# Designing a minibinder for a mimivirus KilA-N domain

The target was the KilA-N domain of the putative KilA-N domain-containing protein L4 from Acanthamoeba polyphaga mimivirus.

Target sequence: EFARGKFGDFNVIIMKDNGFINATKLCKNAGSDFYHWKETKKAKELINELISSPGIKGDEVISTITGGKLTEIRGTYAHPKLIIQIAAWCSAEYALKVSDIVIEY

Starting minibinder: MSKEEINSLEDEANSPEFQEFLKNASPEELQSELNEMDGKGESIIKNPKFFAIAFFISYLILMYKISGGGNSEIKKIIEEVKKRIKKRLSQ

The predicted pose of the binder on its target:
Amino acid sequence: EFARGKFGDFNVIIMKDNGFINATKLCKNAGSDFYHWKETKKAKELINELISSPGIKGDEVISTITGGKLTEIRGTYAHPKLIIQIAAWCSAEYALKVSDIVIEY
Amino acid sequence: MSKEEINSLEDEANSPEFQEFLKNASPEELQSELNEMDGKGESIIKNPKFFAIAFFISYLILMYKISGGGNSEIKKIIEEVKKRIKKRLSQ
């Protein structure tokens, strides 16, 4: 079961059962790349911290949907703790790009 | 939402980032977050160091809405965040 929402300036797709949000689409809509974030040192540390946390079942903090008729819901869905940091990262990257453009004048 | 997911949100409300937001955000930024939680407007946060907090508050609101208002743990976190912001604004 999926829902649509808005996080700050970002339109997002949410898995209703667990609150995981489509990180692939979030990053794409922000003009960023989820895999660039995922390869950062901070992202790897955060993911490992969550997987090691008591009560995290099956060590699942990221879940990928690749099939089905609705292509719009496909992508990698991320745990709330990750999504908060991913969204902040996307917003900061966007702000830096805008500053660079203005400076060129 | 599971207990772990709720605990993660409680942890964020107690984070150094949230304390920094309370201490250093402008009155307008603080008020805009209260307004968003009350359904009276959108966040105006543009300072990158506060983006995580702005998104955290937006996430709380959305999850509470999705629950149809039935998640008392999310409601408690929302009320605590509002209380702390209101206290800061009164100072």

Every structure and every change in binding described here was computed from a model of the interface, and none was measured.

## The ends of helix 4

Let's begin with F51L and S58Y together, which we'll write F51→L + S58→Y. In the binder's fourth helix, F51 lay against target A88, S91 and A92, and S58 against target F7. This variant was probably a poorer predicted binder than the starting design. Y58 touched target K6, F7 and V12 and hydrogen-bonded to the K6 backbone, but L51 kept only target S91, and the binder shifted. Making room for tyrosine may have disturbed the fit, though either mutation could have been responsible.

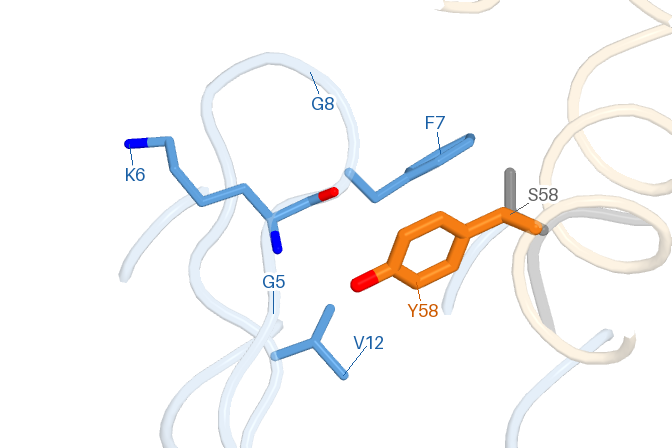
S58→Y beside target K6, F7 and V12, with the old side chain gray, the new one orange and target residues blue. Only one of the repeated predictions is pictured each time, with dashes for its possible hydrogen bonds; the text counts only contacts that most of the models share.

The starting design remained the parent, meaning the best design so far, on which each variant was built. Next, M63→L replaced a methionine resting on target I14 and G19. Predicted affinity fell sharply, and the binder could no longer be placed reliably. Perhaps a flexible, unbranched side chain fitted this spot better than a branched one.

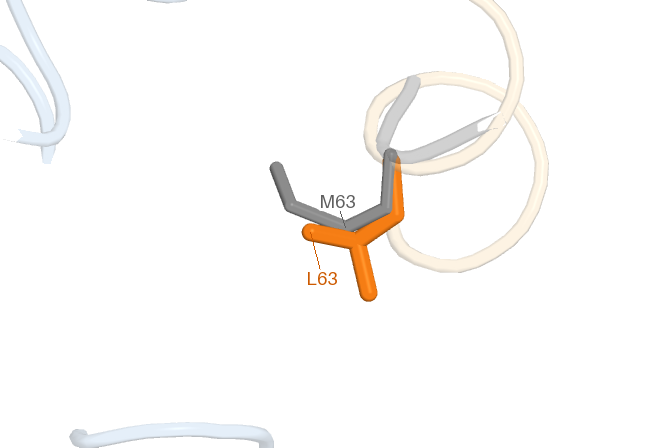
M63→L, with the old binder overlaid on the new pose.

## Helices 1 and 4 along the target's helical face

Over in helix 1, S8→A removed the hydroxyl from a serine that only grazed target H79 and K81. It was predicted to weaken binding. The binder's position became uncertain, and such light contacts offered no clear explanation.

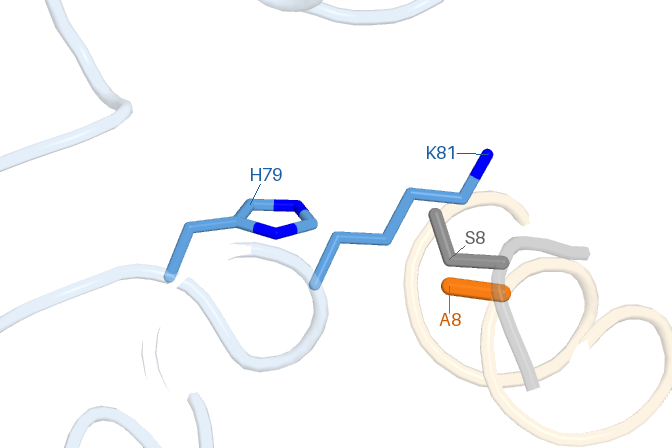
S8→A near target H79 and K81.

What about charge in helix 4? F51→K + S58→K put lysines where the parent met target A88, S91 and A92 at one site and F7 at the other. The pair was expected to hurt badly, and no dependable pose emerged. Both patches were largely nonpolar, so burying a charge at either was plausibly costly.

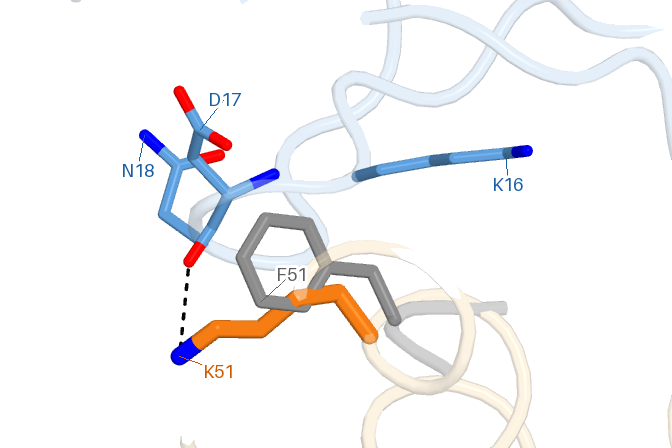
F51→K with target K16, D17 and N18, the old binder overlaid on the new pose.

F51→M + A52→G changed the same phenylalanine and its neighbour, which brushed target I84, Q85 and A88. The result was a much poorer predicted binder, with no settled placement. Glycine may have loosened the helix, but its effect could not be separated from the methionine's.

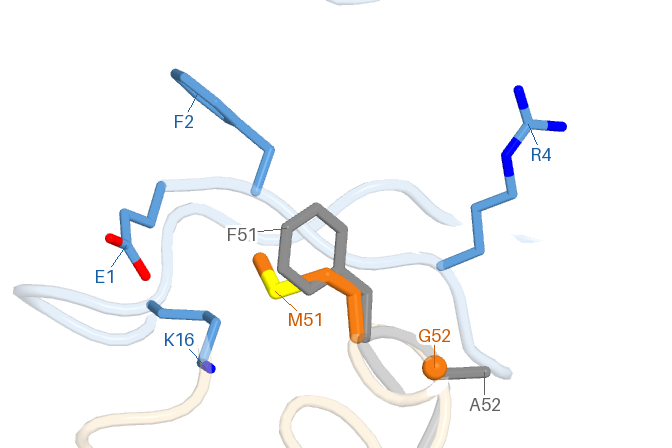
F51→M + A52→G with target E1, F2, R4 and K16, the old binder overlaid on the new pose.

## The target's strands and the adjoining rim

Now consider E12→Y + Y59→N. Binder E12 hardly reached target I84 and Q85, whereas Y59 nestled against target F7, I21 and P80 and hydrogen-bonded to the G19 backbone. Predicted affinity dropped steeply, leaving the docking uncertain. Asparagine was probably too short to replace both the ring and its hydroxyl, although the new tyrosine could also have contributed.

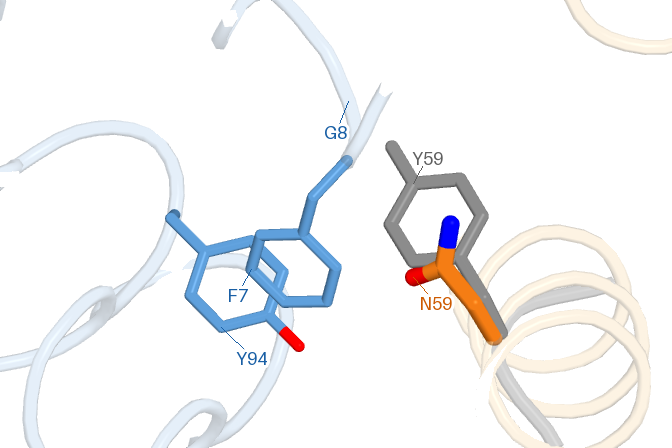
Y59→N with target F7, G8 and Y94, the old binder overlaid on the new pose.

E4→S + M63→I altered a glutamate lying on target G55 and I56, along with the methionine over target I14 and G19. This was predicted to weaken binding greatly, and the model found no convincing arrangement. That fitted the idea that branching suited position 63 poorly, with the caveat that E4 changed too.

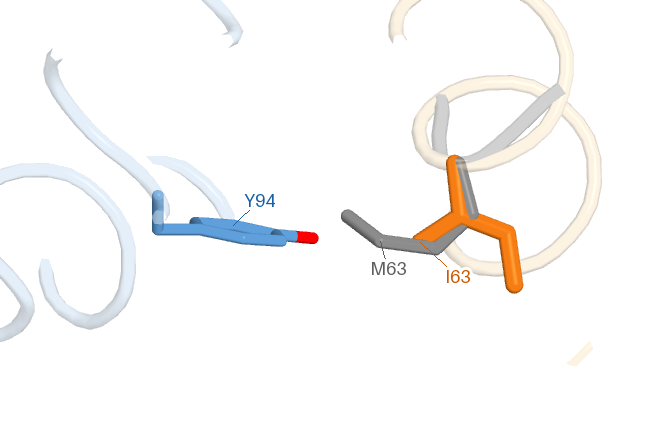
M63→I with target Y94, the old binder overlaid on the new pose.

Then came E5→L + F51→Q. Binder E5 had touched target N18, H79 and P80, and F51 target A88, S91 and A92. Predicted affinity rose substantially, and this variant became the parent. L5 sat on target P80 and Q51 on target A88. Elsewhere, binder E4 gained a hydrogen bond to target H79, and binder D11 a salt bridge to target K81. Leucine against the nonpolar proline ring may have seated helix 1 better, but neither mutation was tried alone.

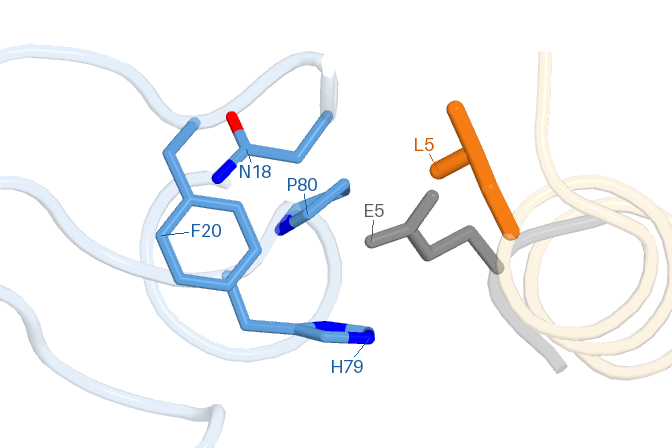
E5→L beside target N18, F20, H79 and P80.

On that parent, E4→H + L62→Q replaced the glutamate contacting target I56 and H79 and a leucine covering target G5 and I14. It made a far poorer predicted binder, without a trustworthy pose. A polar amide on that nonpolar stretch of strand was one likely cost, and losing the glutamate's hydrogen bond another.

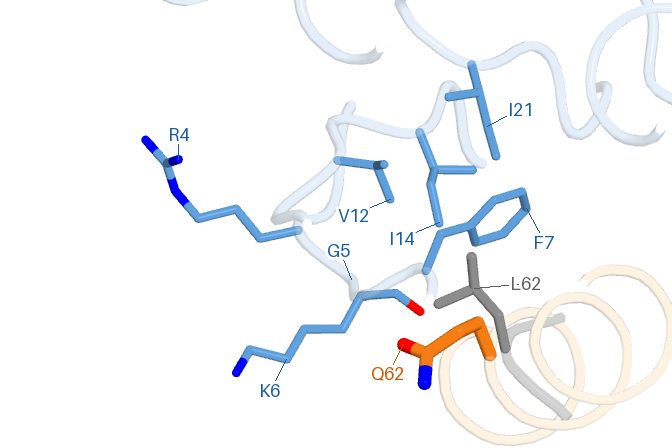
L62→Q near target G5, F7, V12 and I14.

## Around target K81 and I84

S8→A + G41→S changed the serine now resting on target K81 and a loop glycine with no lasting target contact. Predicted affinity was essentially unchanged, so the parent stayed. A8 still touched target K81, binder E4 lost its bond to target H79, and binder S2 gained a backbone hydrogen bond with target D17. Notice that S8→A alone had been expected to hurt the starting design, so its effect apparently depended on context.

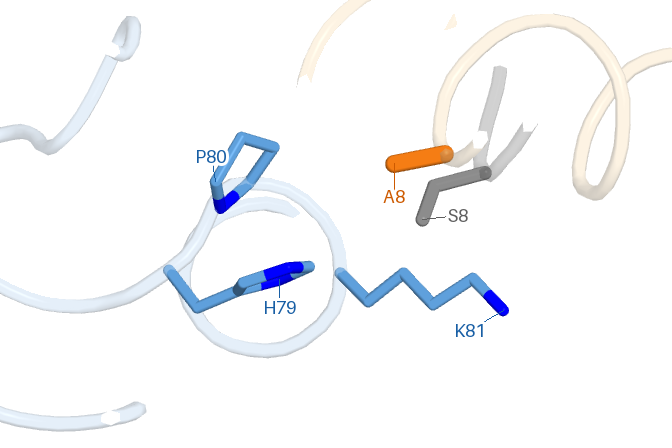
S8→A beside target H79, P80 and K81.

E12→I replaced a glutamate that had no consistent partner on the target. It was predicted to strengthen binding and was carried forward. I12 leaned on target K81 and I84, presumably because its hydrocarbon matched both the target isoleucine and the nonpolar stem of the lysine. An idle position had become part of the interface.

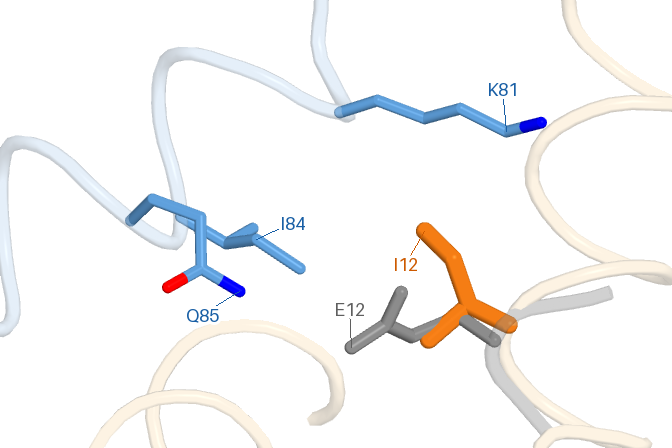
E12→I beside target K81, I84 and Q85.

In E42→D + A52→F, the binder's loop glutamate had formed a salt bridge with target K6, and the alanine had skimmed target I84, Q85 and A88. The pair was expected neither to help nor to hurt, and was not kept. D42 preserved the bridge and F52 lay on target I84 and Q85, while binder I12 lost target K81. Gains and losses may have cancelled.

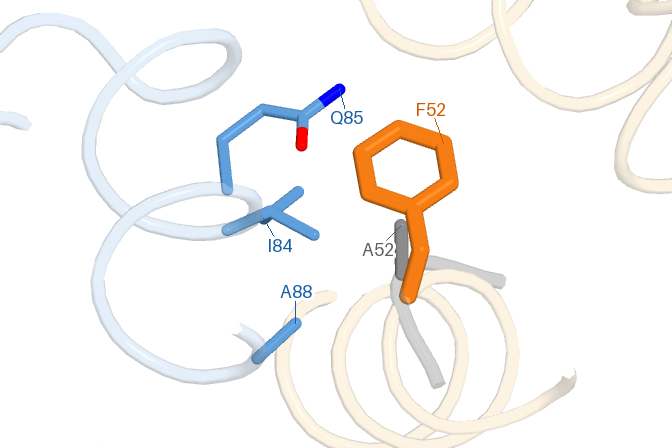
A52→F beside target I84, Q85 and A88.

Two binder serines changed in S8→D + S58→G. The first had touched target K81, and the second had touched target F7 and hydrogen-bonded to the G8 backbone. Predicted affinity decreased markedly, even though D8 made a salt bridge with target K81 and a hydrogen bond to H79. G58 scarcely reached target F7, and binder Y59 lost that contact too. Damage along helix 4 may have outweighed the new polar pairing, though the aspartate could not be cleared of blame.

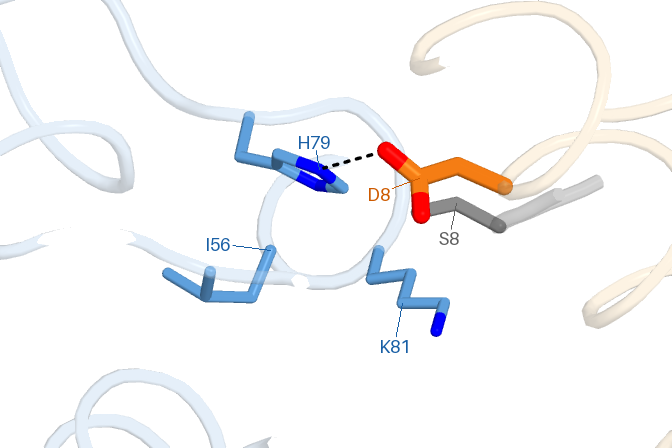
S8→D beside target I56, H79 and K81.

## Along helix 4

Q51→H exchanged a glutamine resting on target A88. Predicted affinity held about level, and the parent kept its glutamine. Histidine touched the same alanine, suggesting that either polar side chain could do this job.

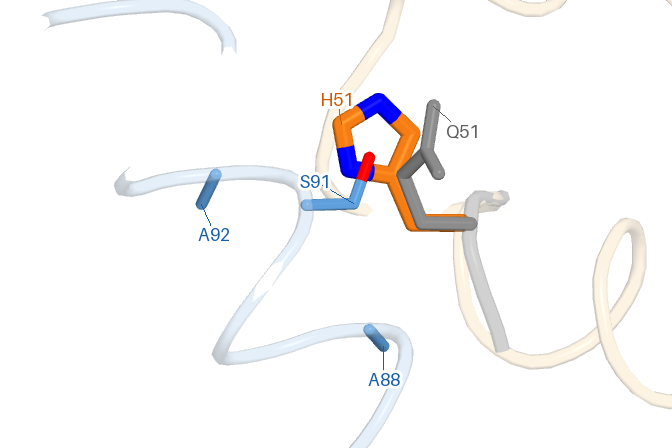
Q51→H near target A88, S91 and A92.

With I61→L + L62→F, the isoleucine had made no regular target contact, while the leucine had covered target G5 and I14. This variant was a better predicted binder, and both mutations were kept. L61 stayed out of the interface, but F62 spread over target A3, R4, G5, F7 and I14. A flat ring plausibly suited the backbone left exposed at the glycine, although the phenylalanine was never tested alone.

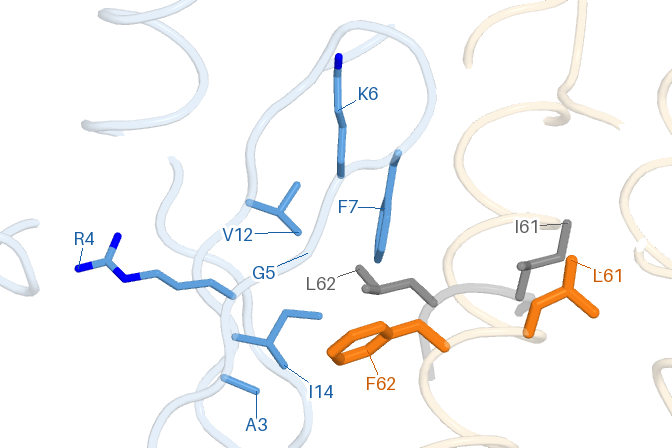
I61→L + L62→F near target A3, R4, G5, F7 and I14.

## The whole interface

The best design therefore carried E5→L + E12→I + F51→Q + I61→L + L62→F, and it was a far better predicted binder than the start, with a confidently modelled interface.

Final sequence: MSKELINSLEDIANSPEFQEFLKNASPEELQSELNEMDGKGESIIKNPKFQAIAFFISYLLFMYKISGGGNSEIKKIIEEVKKRIKKRLSQ

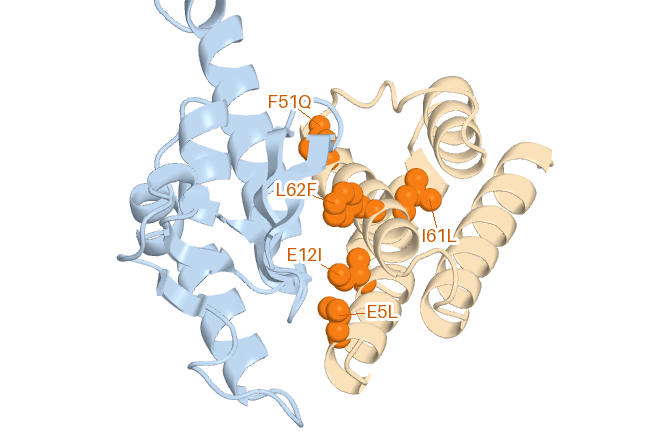
The final complex, with the target pale blue, the binder pale orange and side chains that differ from the start as orange spheres.

So what did this target want? The predictions favored an aromatic core on binder helix 4. F55, never varied, sat among target F7, I83, I84 and their nonpolar neighbours. Y59 combined ring packing with a hydrogen bond to the target G19 backbone, and F62 covered the strand around target G5. Beside them, the preferred residues were methionine at 63, serine at 58, and glutamine or histidine at 51.

On helix 1, the predictions favored aliphatic side chains at 5 and 12, facing target P80, K81 and I84, with binder S8 and D11 supplying polar partners for target H79 and K81. They argued against branching at 63 and, from paired mutations only, against glycine or lysine on the binding face of helix 4 and polar amides at 59 or 62.